# Substitutions in a minibinder against bacterial histidinol-phosphate aminotransferase

Target sequence: MGYAIARPDIIDAMNRVREPFNVNSVAQAAALAALQDQEHLRRAVELNRQGLEYFYQHFERLGLSYVRSEANCVMVDLGRDSQPVFQALLRKGVIVRTGHIFGLPTYLRITTGKPEENERFICALEEVLQA

Starting binder sequence: QSIHARVSNFYANRAREMEAAGASVKEMEKFFKKEVKAQVKELKDSGSLSKQEKKELGLLLMDIVEALKENYGLNLQFKKLGIAKLFQ

Co-folded model of the target and the binder:
Amino acid sequence: MGYAIARPDIIDAMNRVREPFNVNSVAQAAALAALQDQEHLRRAVELNRQGLEYFYQHFERLGLSYVRSEANCVMVDLGRDSQPVFQALLRKGVIVRTGHIFGLPTYLRITTGKPEENERFICALEEVLQA
Amino acid sequence: QSIHARVSNFYANRAREMEAAGASVKEMEKFFKKEVKAQVKELKDSGSLSKQEKKELGLLLMDIVEALKENYGLNLQFKKLGIAKLFQ
């Protein structure tokens, strides 16, 4: 899973793909590509928002405290050492990060992915926590 | 402009300015270590932010620090920055 990029970086990327519109075939192709890049960025932002909301709903269902994100990573507080949970998730093929490096040893840090990946994480987490 | 956007823009703009001015990696490390620690203290001492808002800004600061490390090669050690205090 990748590391989260701050919101200003996303906004800066959107601004960088805008180009002046000029009358010739090369300029027209570049302008069309820039517009297509903006649409892909908008879709990525919306998918991330939906992934975050999916995580929040399930963390609430599981009775876990969490920290809402302005980016694509969320933090969830397991209320216990997250290292054993990290290891159990890894054995199920789910890769997350622990909060130990941040001084938050009861936390997991999770990046949003494709919907099926988000579902896979939630299912695996629930299984581990019930064990 | 939200507080999240203001914080993010401050760090992004300062990093770009320091790079354009020819600041060394060591100079940038020293500056950002000091700035993040000061920001953590200001946020923790805030009487106008809820506990949840402090945690959200802590997560934002963690994201910003990781971006600074990746984009500029800075050696910023999370435990020395005190960001975890925002989660108390």

All structures and binding effects described here are model predictions, and experiments could show otherwise.

## 1. H4R + M62I

Binder His4, in helix 1, rests against target Glu70, while binder Met62, in helix 3, touches target Met75 and Phe102. The pair of substitutions is expected to enhance affinity, and the candidate becomes the parent sequence. Arg4 adds a salt bridge to Glu70, and Ile62 retains only Phe102. The new charge pair is a plausible cause, although neither substitution is tested alone.

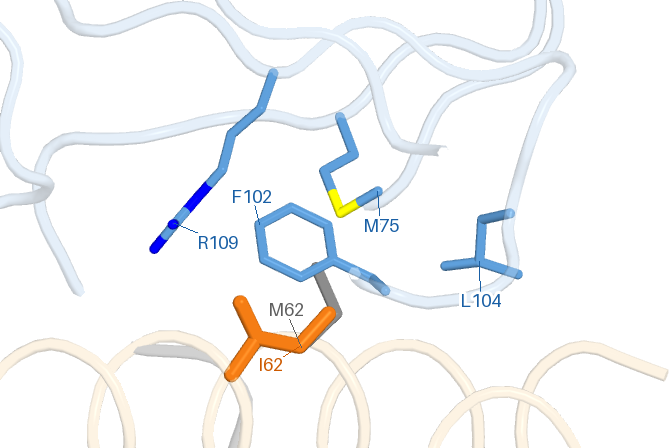
M62I near target Met75 and Phe102, with the old side chain in gray, the new one in orange and target residues in blue. The close-ups each come from a single predicted structure, whose polar contacts are dashed; the description keeps to bonds found in a majority of the models.

## 2. D63E + E66V

In binder helix 3, Asp63 and Glu66 both form salt bridges with target Arg109, and Glu66 also reaches target Arg97 and Phe102. Changing both is expected to reduce affinity. The binder shifts, with Glu63 grazing target Ala71 and Cys73 and Val66 scarcely reaching Arg109. Leaving the arginines without these acidic partners is probably costly.

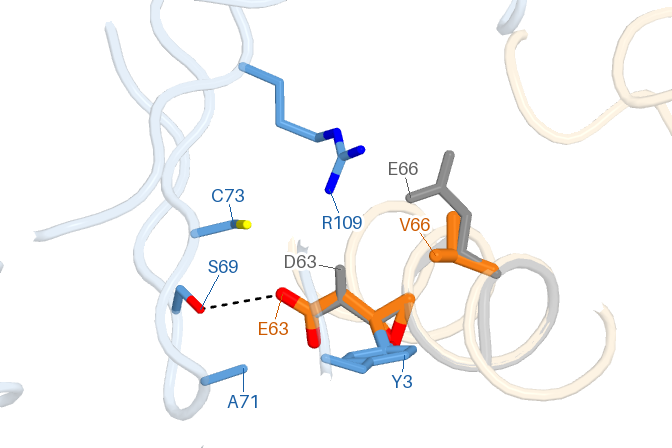
D63E + E66V near target Ala71, Cys73 and Arg109.

## 3. Q52Y + E56A

Binder Gln52 brushes the target loop from Tyr66 to Arg68, and Glu56, also in helix 3, lies against target Val67. A large reduction in affinity is expected. No reliable binding arrangement emerges, so the cause is unclear; tyrosine may crowd the loop, or alanine may cover too little of Val67.

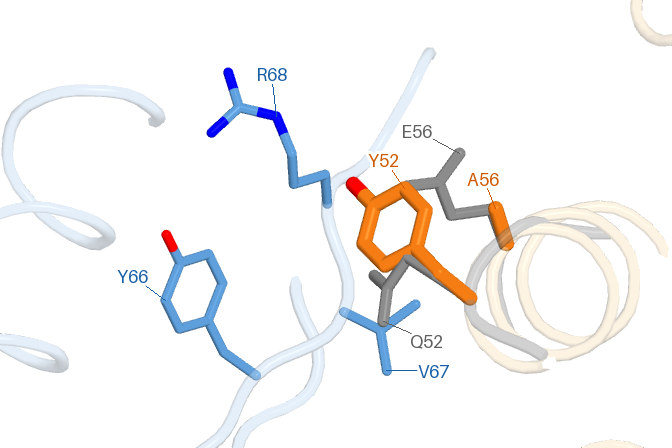
Q52Y + E56A beside target Tyr66, Val67 and Arg68.

## 4. N71Y + F78W + K79Q

Binder Asn71, in helix 3, has no lasting target contact. In the following loop, Phe78 sits on target Ile101 and Phe102, and Lys79 skims target His100 and Ile101. This candidate is expected to reduce affinity sharply. Its placement is uncertain, though tryptophan may be too bulky for the patch that phenylalanine covers.

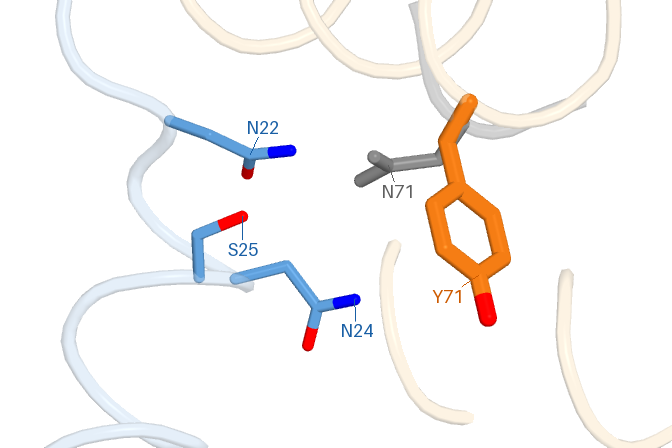
N71Y near target Asn22, Asn24 and Ser25.

## 5. M18Q + D63L

Binder Met18, in helix 1, makes no consistent target contact, whereas Asp63 pairs with target Arg109. These substitutions are expected to enhance affinity greatly and are carried into the parent sequence. Gln18 remains off the interface. The binder shifts, Leu63 packs against target Cys73, and binder Leu59 loses target Ser69. A hydrophobic contact may suit position 63 better than a second acid beside Arg109, but M18Q could also contribute.

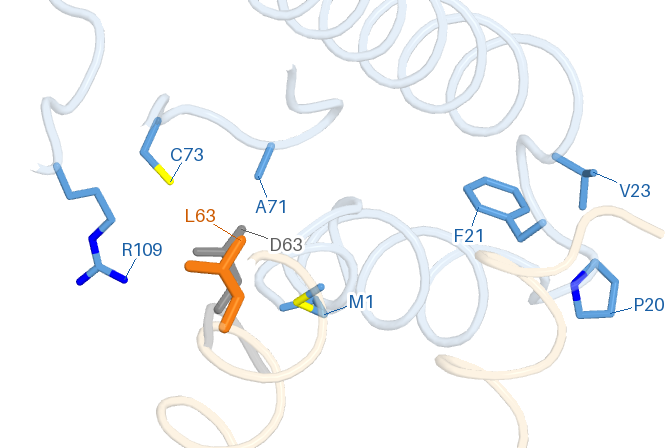
D63L near target Ala71, Cys73 and Arg109.

## 6. L59V + E66W

Binder Leu59, in helix 3, covers target Val67 and Met75, and Glu66 engages target Phe102 and Arg109. Here the expected effect is a steep drop in affinity. Val59 keeps both partners in a shifted complex, but Trp66 hardly meets Arg109. Loss of the remaining salt bridge to this arginine is a likely contributor.

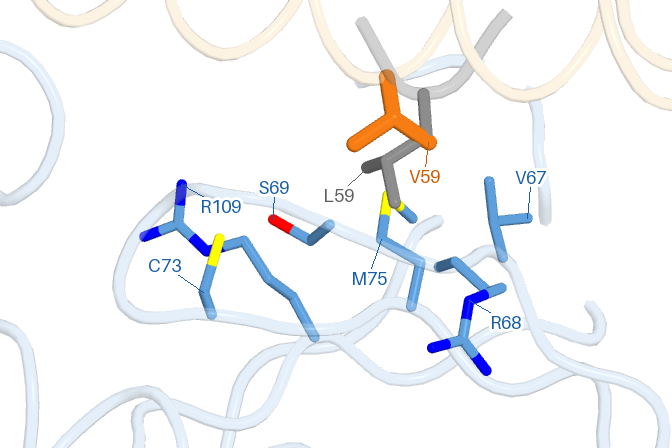
L59V near target Val67 and Met75.

## 7. K55N + L59I + L60F

Along binder helix 3, Lys55 touches target Val67, Leu59 touches Val67 and Met75, and Leu60 has no regular partner. The combination is expected to reduce affinity substantially. Asn55 and Ile59 preserve those contacts and Phe60 finds target Ile10, but the binder moves and its Arg4 stops packing against target Glu70. The new side chains may fit the same surface less closely.

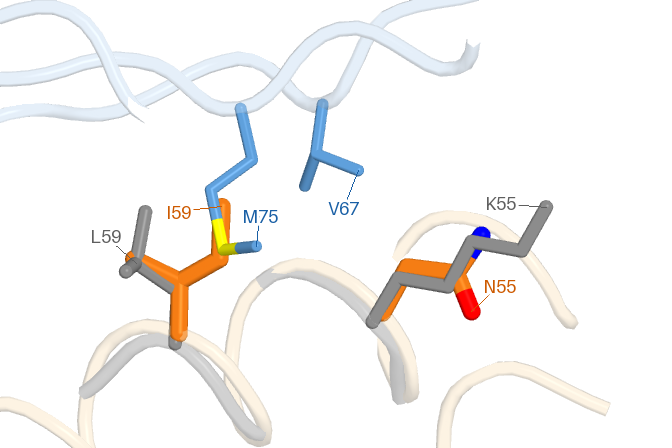
L59I + K55N beside target Val67 and Met75.

## 8. K55F + I62Y + A84I

Binder Lys55 contacts target Val67, Ile62 contacts target Phe102, and Ala84, in helix 4, lies against target Gly103 and Leu104. Affinity is expected to fall markedly, and the binder cannot be placed with confidence. All three replacements add bulk, so crowding is a reasonable guess, particularly where alanine approaches the target's glycine.

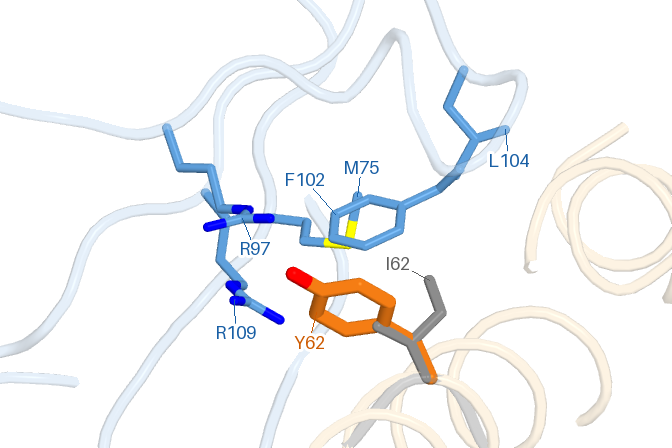
I62Y near target Met75, Phe102 and Arg109.

## 9. K55V + L59F

Binder Lys55 and Leu59 share target Val67, with Leu59 also on target Met75. Replacing them is expected to reduce affinity considerably. Val55 keeps Val67, and Phe59 extends to target Ser69, Cys73, Val74 and Arg109 as well as the former partners. However, the binder shifts, losing the packing of Arg4 on target Glu70 and of Leu63 on Cys73. The ring may gain contacts at its neighbors' expense.

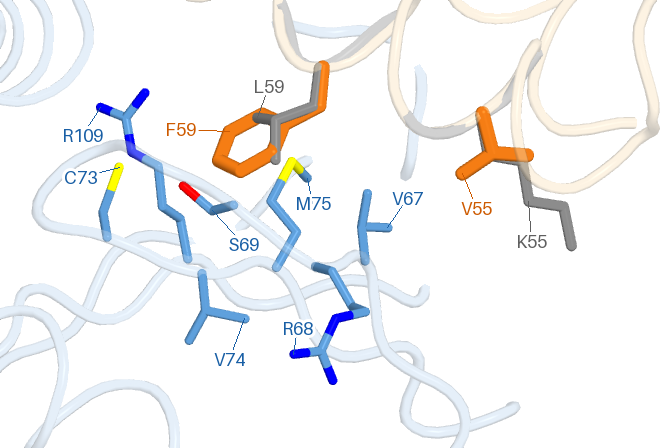
L59F + K55V near target Val67, Cys73 and Met75.

## 10. L59W + I62W

Binder Leu59 and Ile62 together cover target Val67, Met75 and Phe102. The double substitution is expected to reduce affinity severely and yields no dependable model of the complex. Two indole rings on one face of the helix may exceed the available space.

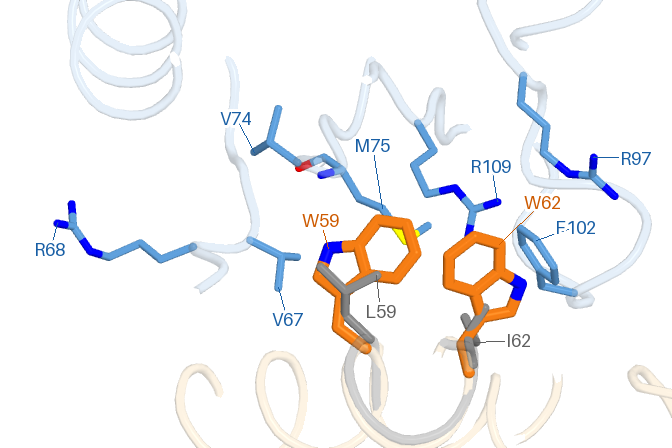
L59W + I62W near target Val67, Met75 and Phe102.

## 11. L59F + F78N

Binder Leu59 rests on target Val67 and Met75, and Phe78 on target Ile101 and Phe102. Affinity is expected to stay about the same, and the parent sequence is retained. Phe59 makes the same broad contacts as in candidate 9, while Asn78 keeps only Phe102. As the binder shifts, its Ile62 gains Met75, its Val65 gains Phe102, and its Lys79 forms a backbone hydrogen bond with Ile101. These gains may offset the lost ring. Phe59 can thus be accommodated, which suggests that K55V contributes to the decline in candidate 9.

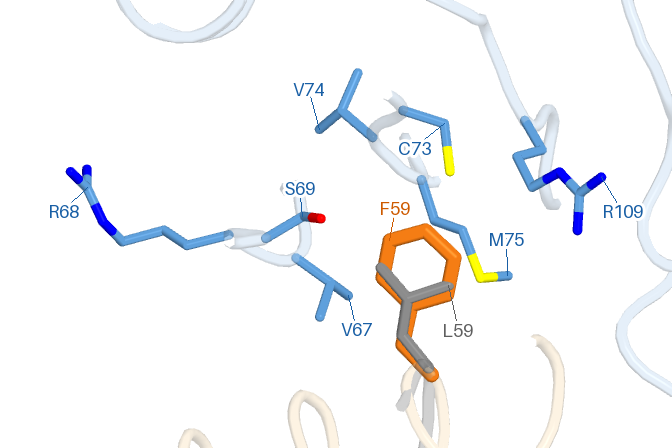
L59F near target Val67, Ser69, Cys73 and Met75.

## 12. E56P + I64F

In binder helix 3, Glu56 lies along target Val67 and Arg68, and Ile64 has no stable target contact. A pronounced loss of affinity is expected. Neither new residue holds a contact, and the shifted binder loses the link between its Arg4 and target Glu70. Proline, lacking a backbone amide hydrogen, probably distorts the helix.

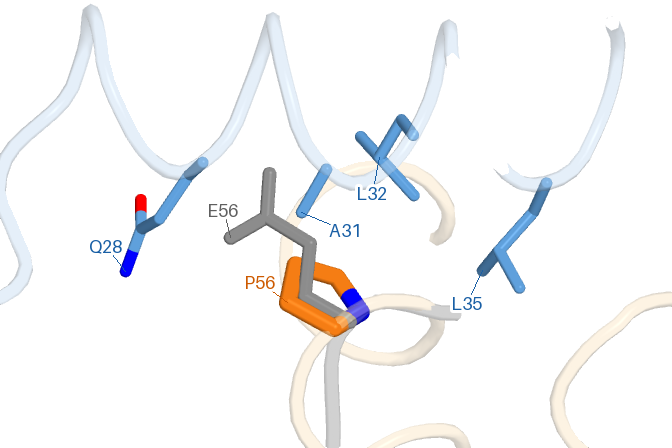
E56P with target Gln28, Ala31, Leu32 and Leu35.

## 13. A5E + K69N + N71Q

Binder Ala5, in helix 1, and Lys69 and Asn71, in helix 3, all lack persistent target contacts. The three substitutions are expected to enhance affinity and enter the parent sequence. None of the new residues engages the target either. The binder shifts, and its Arg4 keeps the salt bridge to target Glu70 but no longer packs against it. The contacts do not explain the gain.

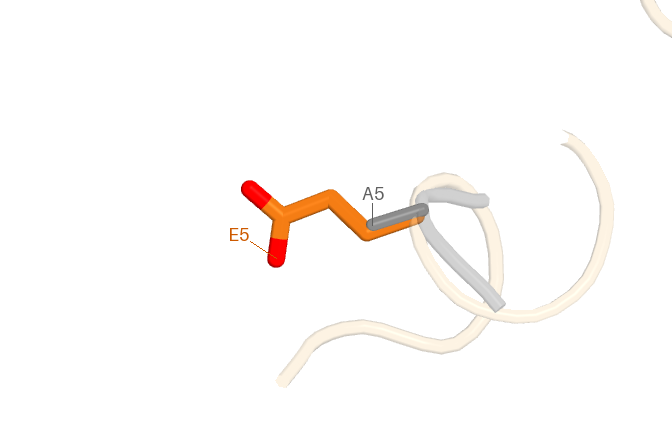
A5E, with no target residue close enough to be drawn.

## 14. R4P + K55Y

Binder Arg4 pairs with target Glu70, and Lys55 lies on target Val67. This pair is expected to reduce affinity strongly. Pro4 loses the salt bridge. Tyr55 stays on Val67, but binder Glu56 and Phe87 lose that residue, while Ile62 gains target Met75. Both the missing charge pair and the disturbed packing around Val67 could be responsible.

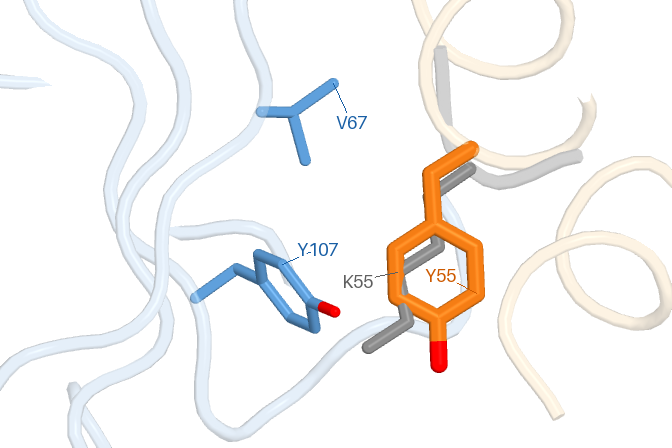
K55Y beside target Val67 and Tyr107.

## 15. E66F + A84N

Binder Glu66 touches target Phe102 and pairs with Arg109, while Ala84 adjoins target Gly103 and Leu104. Much lower affinity is expected, with no convincing bound arrangement. Phenylalanine cannot form the salt bridge, and asparagine may be too large or polar for position 84.

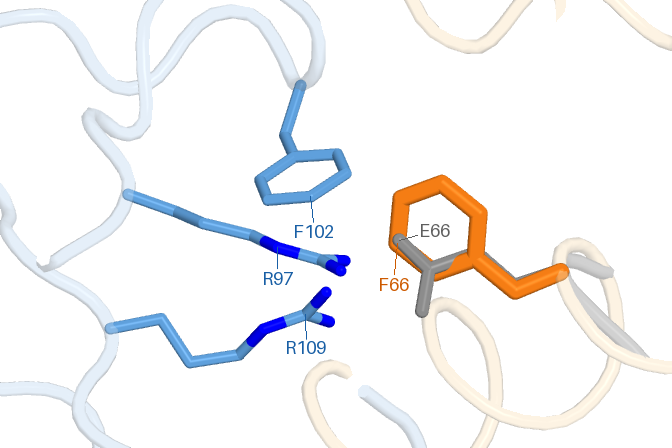
E66F near target Arg97, Phe102 and Arg109.

## 16. K79Y + F87L

Binder Lys79 only grazes target Ile101, whereas Phe87, in helix 4, spans target Val67, Met75, Leu104 and Tyr107. The candidate is expected to reduce affinity by a wide margin, and its position on the target is unresolved. Leucine may underfill this hydrophobic site, although an effect of K79Y cannot be excluded.

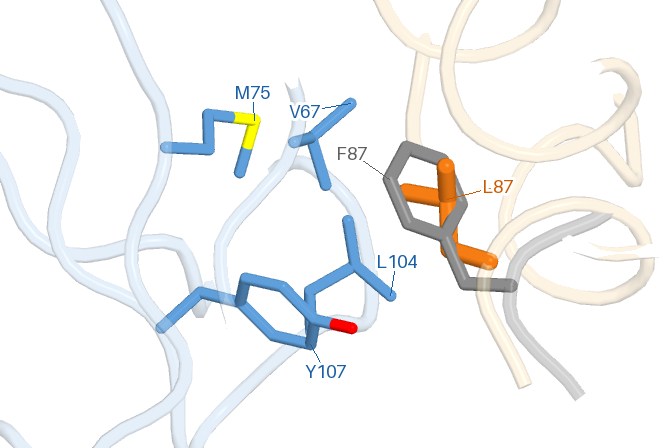
F87L near target Val67, Met75, Leu104 and Tyr107.

## 17. K55R + L59R + F87L

Binder Lys55, Leu59 and Phe87 converge on target Val67, and the latter two also touch target Met75. Together the substitutions are expected to reduce affinity greatly. The binder adopts a different arrangement in which none of the three holds a target contact. Placing a charge on this nonpolar patch while removing an aromatic ring probably disrupts the core of the interface.

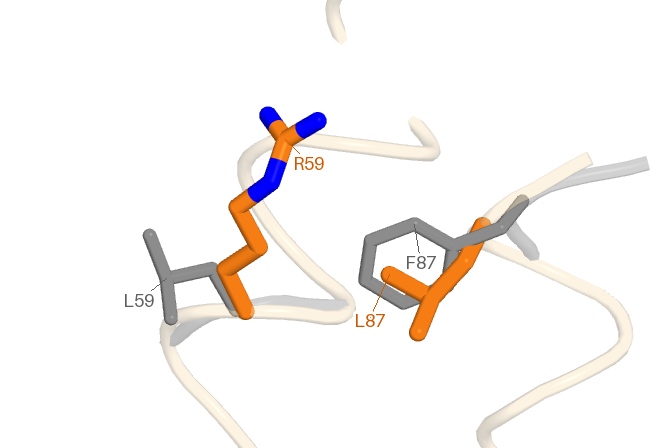
L59R + F87L, with no target residue close enough to be drawn.

## Final design and target preferences

Candidate 13 is the best design overall, carrying H4R + A5E + M18Q + M62I + D63L + K69N + N71Q. Its interface is confidently modelled, and its expected affinity is far above that of the starting binder.

Final binder sequence: QSIRERVSNFYANRAREQEAAGASVKEMEKFFKKEVKAQVKELKDSGSLSKQEKKELGLLLILIVEALNEQYGLNLQFKKLGIAKLFQ

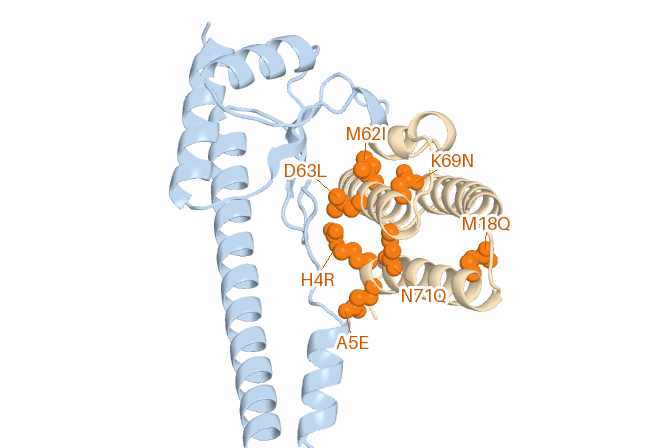
The final complex, with the target in pale blue, the binder in pale orange and side chains that differ from the start as orange spheres.

The predictions favor a closely fitted hydrophobic core, with binder Leu59 and Phe87 on target Val67 and Met75, Leu63 on target Cys73, Ile62 on target Phe102, and a small Ala84 against target Gly103 and Leu104. Binder Phe78 covers target Ile101 and Phe102, although asparagine is tolerated there alongside Phe59.

Around this core, they favor an acid at binder position 66 for target Arg109 and arginine at position 4 for target Glu70. Binder Gln52, Lys55 and Glu56 are best retained along the target's Tyr66 to Arg68 loop. The predictions disfavor helical prolines, tryptophans at the interface, charge at position 59, a smaller residue at 87 and larger ones at 84, though each of these preferences is inferred from combined substitutions.